# Reading a nanobody interface on a GNAT acetyltransferase

How does a small protein hold on to a surface where charged and nonpolar groups lie side by side? Charges are costly to pull out of water without a partner, while nonpolar patches call for a close fit. This site on a GNAT family N-acetyltransferase poses both problems, and the binder is a nanobody. Every structure here is a prediction, and every effect on binding is computed from those models rather than measured.

Target sequence: MTTINIVKTKDLPLSEVLELYRAVEWHVYTKDPDILVRALEGSSTLVAAHDGQTLVGLARVISDGASICYLQDVLVRPSHHRRGIGRALAERALEQYPHVRQKVLITDDEPKQKAFYEALGYTQTEEFQGGSVRAFIRFD

Starting nanobody: QVQLQESGGGLVQAGGSLRLSCAASGSDVSKNAVTWYRQAPGKQREWVATMGTKGEIYYASSVEGRFTLSRDNAKNTVYLQMNSLKPEDTAVYYCNLWEGDEDYWGQGTQVTVSS

A model of the two together, with the target as the first chain:
């Protein structure tokens, strides 16, 4: 049975986290585990999914708790896809921030990603009807 | 074509119970995640509960212990049993089914909980 829980970084063995990130092929994080540890420790909310003792999913939010909430990671092992785990992880994370007005994320331009985040209540910036907005990004 | 039909809403006094149904056609509730959401007037849509394909069930904190999901595969229907209802549970309840790259939504069913 797969469960989801809000966790602290200390509750996640590094080896389990690395296996999860490798399973989803996010190699930038697994090549430098110190960066991953710092990212997790700096996150405002972590939600973990476990199948028994195995970490099978994670959602990660960065927020000031008041004005902005950035949904950074939603990952689920490929072996556990199509079970509603990703939806439940993201929703449990976001329900911690009901009073935070600005909710933001960046994702690939794929129909699957668009549908997933629209069900969570997000809107692509070019389709946003609440006013004229633009996103600016910089990768170094 | 996937279609979802919610039913079972109504007016109930606080402390009462209702059972909502989400009947699907064109898709199999045993093979796709089904989620209930709710939306009160003037508020953002709020997650209620998700049923995964292997029978995983996840509840929002606000309803855990009071609401129960179940599924009847023969009827291709997901149920939301709502017990110990409170006025703050008043909303239109929507079911959502995620198949492939698409979300499908029902039209919603009104639940009104009076004090």
């Amino acid at each position: 049975m797969t469960t989801i829980n809000i966790v602290k970084t200390k509750d996640l063995p590094l080896s389990e986290v690395l296996e999860l990130y490798r399973a989803v092929e996010w190699h930038v994080y697994t090549k430098d585990p110190d960066i991953l540890v710092r990212a997790l420790e700096g996150s405002s909310t972590l939600v973990a999914a476990h199948d028994g003792q195995t970490l099978v999913g994670l959602a990660r939010v960065i927020s000031d708790g008041a004005s902005i909430c950035y949904l950074q990671d939603v990952l689920v092992r490929p072996s556990h896809h199509r079970r509603g785990i990703g939806r439940a992880l993201a929703e449990r994370a976001l329900e911690q921030y009901p009073h935070v007005r600005q909710k933001v994320l960046i994702t690939d331009d794929e129909p699957k990603q668009k549908a997933f985040y629209e069900a969570l209540g997000y809107t692509q910036t070019e389709e946003f009807q609440g006013g004229s907005v633009r996103a600016f990004i910089r990768f170094d | 074509q996937v279609q979802l039909q919610e039913s079972g809403g109504g007016l109930v006094q606080a402390g009462g119970s209702l059972r909502l149904s989400c009947a699907a056609s064109g898709s199999d509730v045993s093979k796709n995640a089904v989620t209930w959401y709710r939306q009160a007037p003037g508020k953002q849509r709020e997650w209620v509960a998700t049923m995964g394909t292997k029978g995983e069930i996840y509840y929002a904190s606000s309803v855990e212990g009071r609401f129960t999901l179940s599924r009847d595969n023969a009827k291709n229907t997901v149920y939301l049993q709502m017990n110990s209802l409170k006025p703050e549970d008043t909303a239109v309840y929507y079911c959502n089914l995620w198949e492939g790259d698409e979300d499908y939504w029902g039209q919603g069913t009104q639940v009104t909980v009076s004090s």

Numbering runs sequentially along each chain and follows no antibody scheme. The target presents an N-terminal strand (T2 to I4), a loop (R82, R83, G84), a helix bearing I85, R87, A88, E91, R92 and E95, and another helical stretch from P111 to L120. Each candidate is made from, and compared with, the reference: the best design so far.

## E56->Q + Y58->A + N96->Q

Q: In the binder's CDR2, E56 forms a salt bridge with target R83, while Y58 hydrogen-bonds to the backbone of target T2 and lies against T3, I4 and A88. In CDR3, N96 hydrogen-bonds to target R87. What if all three change?

A: Predicted affinity falls sharply, and the starting design remains the reference. The model cannot place this candidate reliably. Losing both a charge and an aromatic ring is a plausible cause, but the swaps cannot be judged separately.

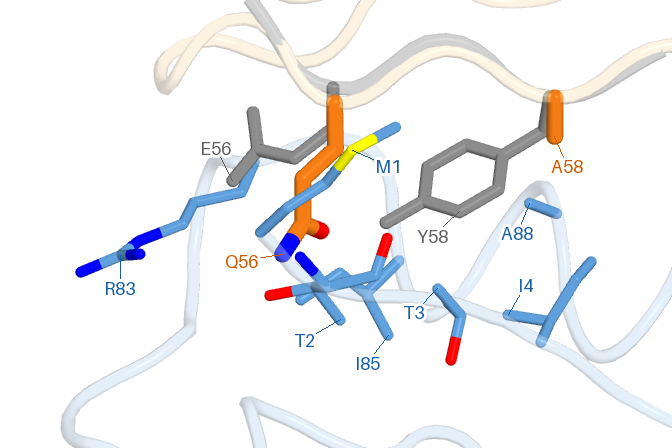
Y58->A and E56->Q laid onto the earlier pose near target T2, T3, I4 and R83, with old side chains gray, new ones orange and target residues blue. Here and below, any dashes link polar atoms that lie close in one sampled model; the text follows the consensus of the predictions, so the two can differ.

## K31->D

Q: Binder K31, in CDR1, has no consistent contact with the target. Does reversing its charge matter?

A: Computed binding is about the same, and the swap is not kept. D31 makes no stable contact either, so the position is probably too remote to count.

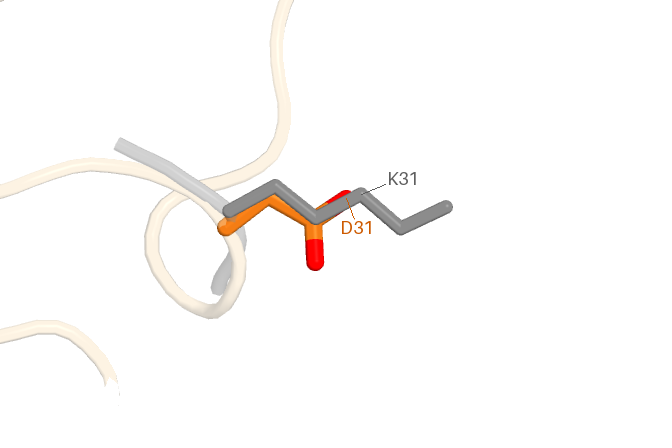
K31->D, with no target residue near enough to draw.

## D103->S

Q: Binder D103, in CDR3, makes a salt bridge with target R87. What happens with a small, neutral serine?

A: Predicted affinity hardly moves, and the reference stays. S103 only grazes target A115 and A119, and binder Y58 loses its hydrogen bond to target T2. The salt bridge seems dispensable here, perhaps because binder Y37 and N96 also engage R87.

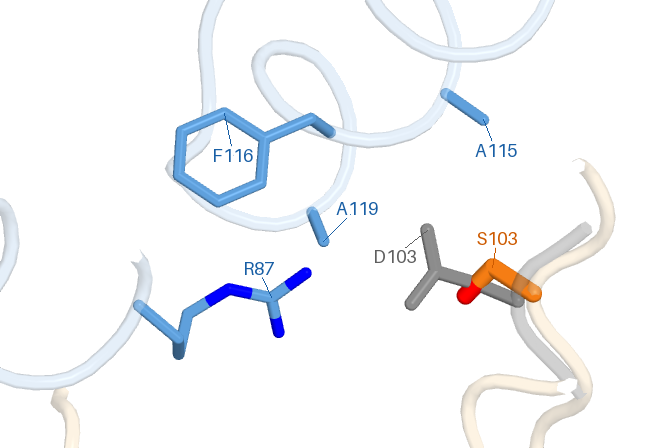
D103->S beside target R87, A115, F116 and A119.

## D28->S + Y58->F

Q: Binder D28, in CDR1, has no regular target partner. Binder Y58 rests on target T3, I4 and A88 and hydrogen-bonds to the T2 backbone. What follows when one loses its charge and the other its hydroxyl?

A: This candidate comes out far ahead in the prediction and becomes the reference. S28 stays out of contact, while F58 packs against target T2, T3, I4, I85 and A88. A nonpolar ring may suit this largely hydrophobic patch better than a hydroxyl that must shed water. That makes F58 the likelier contributor, though neither swap is tested alone.

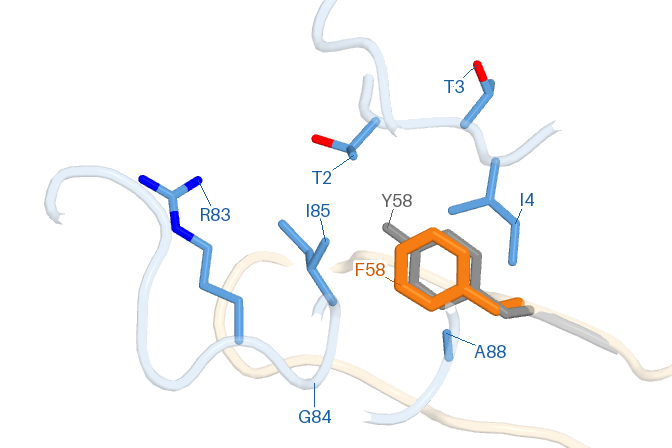
Y58->F among target T2, T3, I4, I85 and A88.

## D101->M

Q: Binder D101, in CDR3, sits against target P111 and K112. How does a longer, nonpolar methionine fare?

A: It is a much poorer predicted binder and is dropped. No trustworthy pose emerges. Aspartate may supply a useful negative charge near K112, although no salt bridge is modelled, or it may help shape the loop.

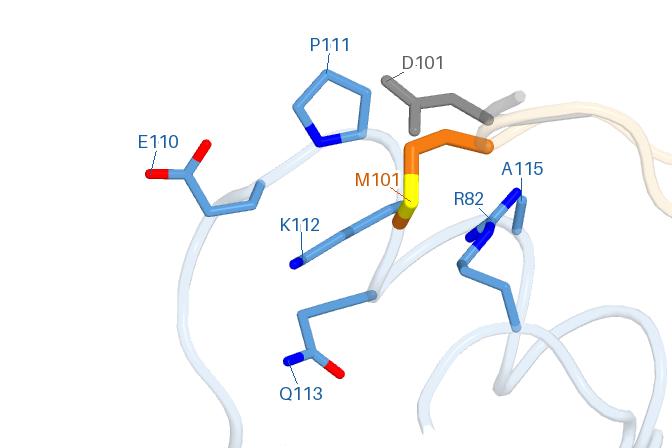
D101->M laid onto the earlier pose near target P111, K112 and A115.

## F58->M + D101->I

Q: Binder F58 covers the target patch around I4, I85 and A88, and binder D101 touches target P111 and K112. What if both become aliphatic?

A: Computed binding goes down steeply, so the reference holds. The docking is again uncertain. This fits a dislike of hydrophobic side chains at 101, but it leaves the effect of M58 unknown.

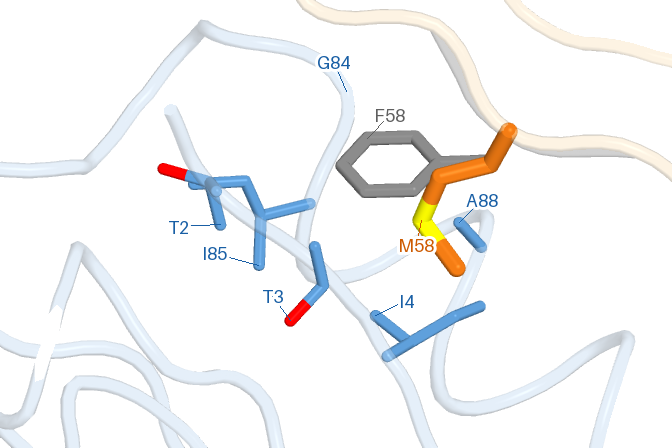
F58->M laid onto the earlier pose near target T3, I4, I85 and A88.

## T50->V + G100->L

Q: Binder T50, in CDR2, lies against target G84, and the backbone of binder G100, in CDR3, hydrogen-bonds to target R82. What does making both more hydrophobic do?

A: The pair is expected to reduce affinity greatly and is discarded. With no dependable pose, the cause is open. Leucine could crowd the CDR3 turn, or valine could remove a useful hydroxyl.

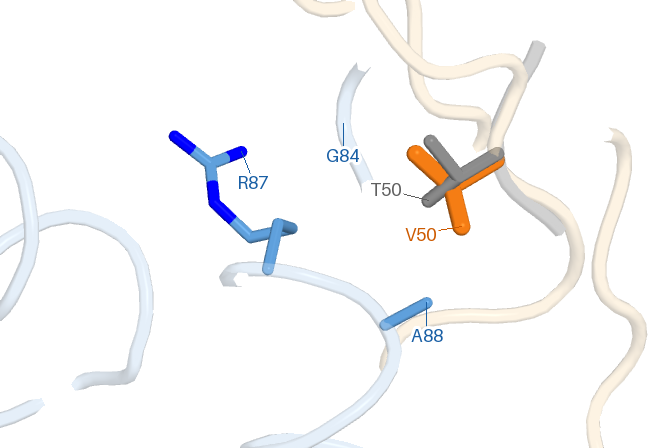
T50->V laid onto the earlier pose near target G84, R87 and A88.

## K54->E

Q: Binder K54, in CDR2, leans on target R83. What does the opposite charge do here?

A: Predicted affinity rises, and E54 enters the reference. It still touches R83, without a modelled salt bridge. Binder W98 gains contact with target R87, while binder T53 loses its hydrogen bond to the target R82 backbone. The likely benefit is electrostatic: an acid replaces a positive charge beside an arginine.

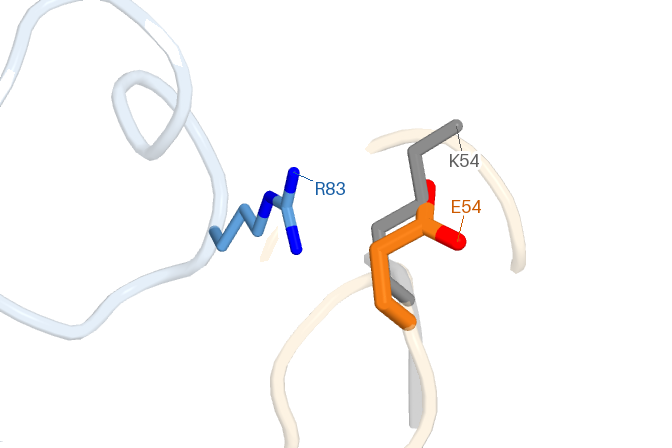
K54->E next to target R83.

## A33->P

Q: Binder A33, in CDR1, just brushes target R83 and G84. How does proline's ring compare?

A: The candidate is a better predicted binder and takes over as the reference. P33 settles against both residues, and binder T53 now packs against target R83 and shares a backbone hydrogen bond with it. Binder N96 gives up its bond to target R87. Proline probably fills a small gap and may also stiffen CDR1.

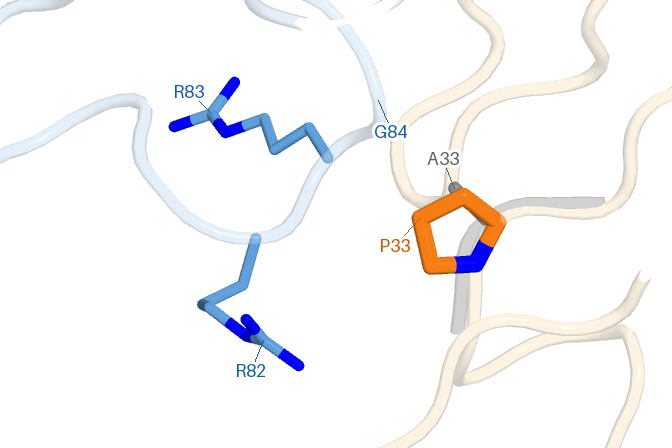
A33->P beside target R82, R83 and G84.

## T50->L + T53->Q + W98->S

Q: Binder T50 now only skims target G84, binder T53 holds target R83 by packing and a backbone hydrogen bond, and binder W98, in CDR3, lies on target R82, R87 and F116. What if the threonines grow and the tryptophan shrinks?

A: The candidate comes out behind in the prediction and is set aside. L50 reaches target G84 and R87, Q53 shifts to R82, and both S98 and binder N96 hydrogen-bond to R87. However, binder P33 leaves target R83, F58 leaves target T3, and G100 loses its bond to target R82. The fit around the target loop may be disturbed, though no single swap can be blamed.

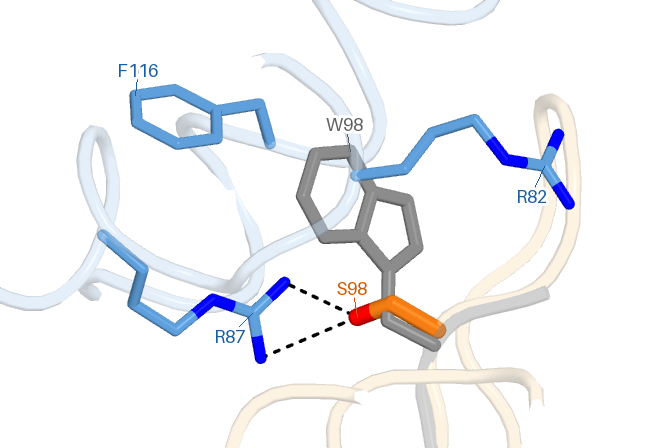
W98->S near target R82, R87 and F116.

## K31->D on the current reference

Q: Binder K31 still has no steady partner on the target. With E54 and P33 in place, what does aspartate do?

A: Computed binding is essentially unchanged, and K31 stays. D31 again remains clear of the target, which probably explains the indifference.

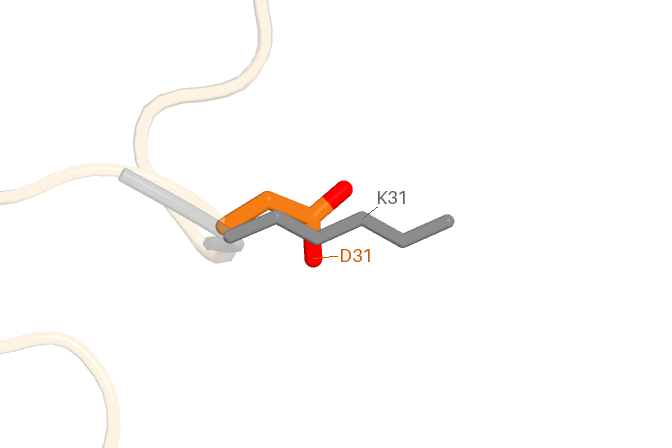
K31->D, with no target residue within drawing range.

## D103->H

Q: Binder D103 still pairs with target R87. What about histidine in its place?

A: Predicted affinity falls, and the swap is rejected. H103 rests on target A115 without the salt bridge. Binder Y37 and T53 gain hydrogen bonds to target R87 and R82, respectively, but binder P33 loses its packing on target R83 and G84, and W47 on target R92. Since serine was tolerated in the starting design, lost charge alone is an unconvincing explanation; the bulkier ring may shift the pose.

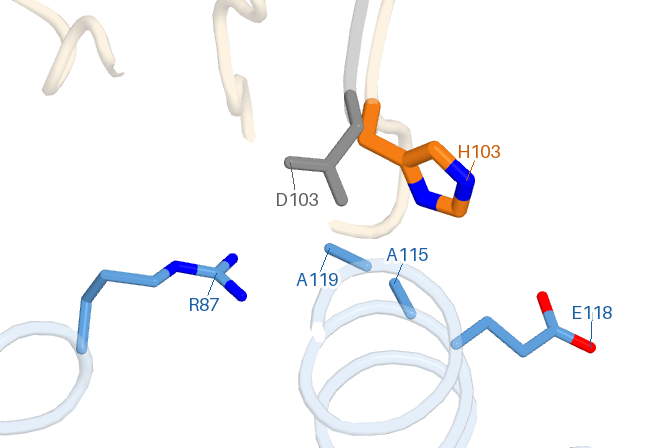
D103->H near target R87, A115, E118 and A119.

## G100->D

Q: Binder G100 hydrogen-bonds through its backbone to target R82. Does adding an acid there change things?

A: The prediction is about level, so the reference stands. D100 makes only glancing contact with R82, while binder N96 regains its bond to target R87. These changes may offset each other, and no salt bridge forms despite the nearby arginine.

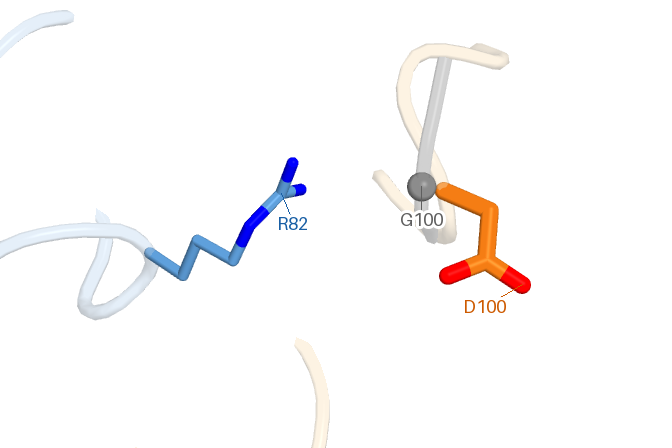
G100->D beside target R82.

## E56->N

Q: Binder E56 touches target R83 and I85 and forms a salt bridge with R83. What does a shorter, neutral amide do?

A: Computed binding goes down a long way, and E56 is retained. N56 turns to hydrogen-bond with target T2. Binder Y37, T53 and N96 also gain hydrogen bonds, while binder T53, F58 and W98 lose packing on target R83, T3 and R82, respectively. The R83 salt bridge appears to be an anchor that extra hydrogen bonds cannot replace, consistent with the earlier candidate containing E56->Q.

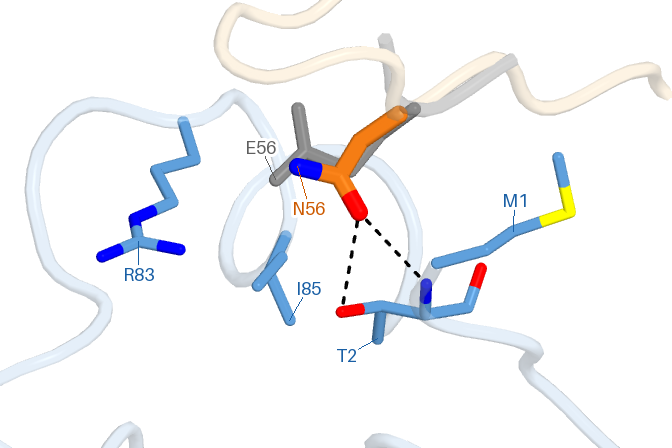
E56->N among target M1, T2, R83 and I85.

## T50->S

Q: Binder T50 makes marginal contact with target G84. What happens without its methyl group?

A: Predicted affinity stays much the same, and the swap is not adopted. S50 has no lasting target contact, and binder W47 loses its packing on target A88. The methyl apparently contributes little.

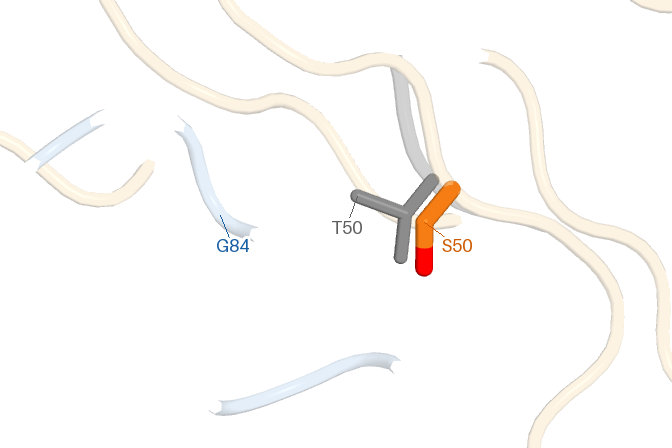
T50->S near target G84.

## K31->D + W98->E + D103->E

Q: Binder K31 is out of contact, binder W98 lies on target R82, R87 and F116, and binder D103 pairs with target R87. What results from these three acidic replacements?

A: The combination is expected to enhance affinity and becomes the reference. E98 and E103 both form salt bridges with R87, E103 also touches target A115, and D31 stays uninvolved. Binder T35 and Y37 gain contacts with target R87, and T50 with G84, while binder T53 releases target R83 and W47 releases target R92. K31->D alone made no clear difference, so the glutamates around R87 probably explain the gain, though their shares are unknown.

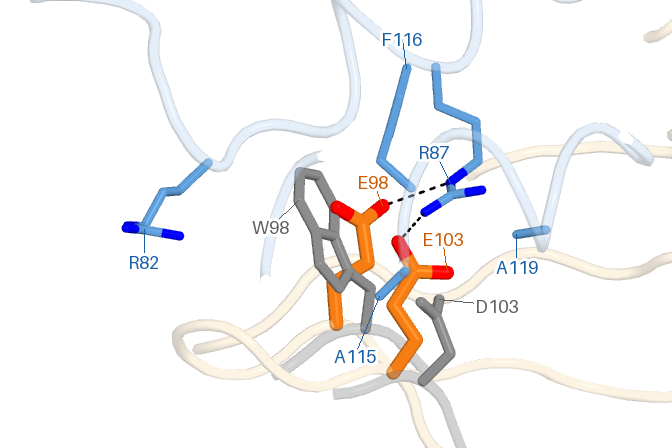
W98->E and D103->E near target R82, R87, A115, F116 and A119.

## What this target wants from a binder

This last reference is the best design overall, with a confidently modelled interface and much stronger predicted binding than the start. It carries D28->S + K31->D + A33->P + K54->E + Y58->F + W98->E + D103->E.

Final nanobody: QVQLQESGGGLVQAGGSLRLSCAASGSSVSDNPVTWYRQAPGKQREWVATMGTEGEIFYASSVEGRFTLSRDNAKNTVYLQMNSLKPEDTAVYYCNLEEGDEEYWGQGTQVTVSS

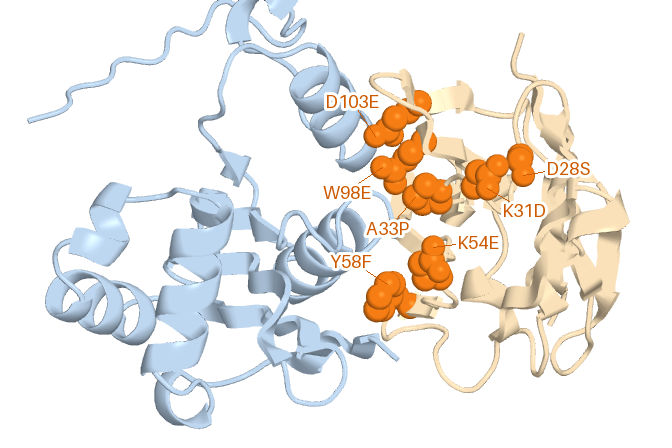
The whole final complex, with the target pale blue, the binder pale orange and side chains that differ from the start as orange spheres.

The predictions favor acids facing the target's basic residues. Binder E56 pairs with target R83, with E54 alongside; binder E98 and E103 meet target R87; and binder D101 sits by target K112. They also favor close nonpolar fits: phenylalanine at binder position 58 over target I4, I85 and A88, and proline at 33 against the target's R82 to G84 loop.

The binder's framework supplies the rest, though no swap tests it. Y37, W47 and S61 engage the target helix carrying E91 and E95, while R45 and W105 meet the one carrying A119.

The predictions argue against a neutral amide at binder position 56, a hydrophobic replacement at 101, histidine at 103 and lysine at 54. Leucine at 50 or 100 and non-aromatic residues at 58 are suspect, but appear only in combinations. Charge at 31 makes little difference, which suggests that an acid helps most where it lies close to a positive partner.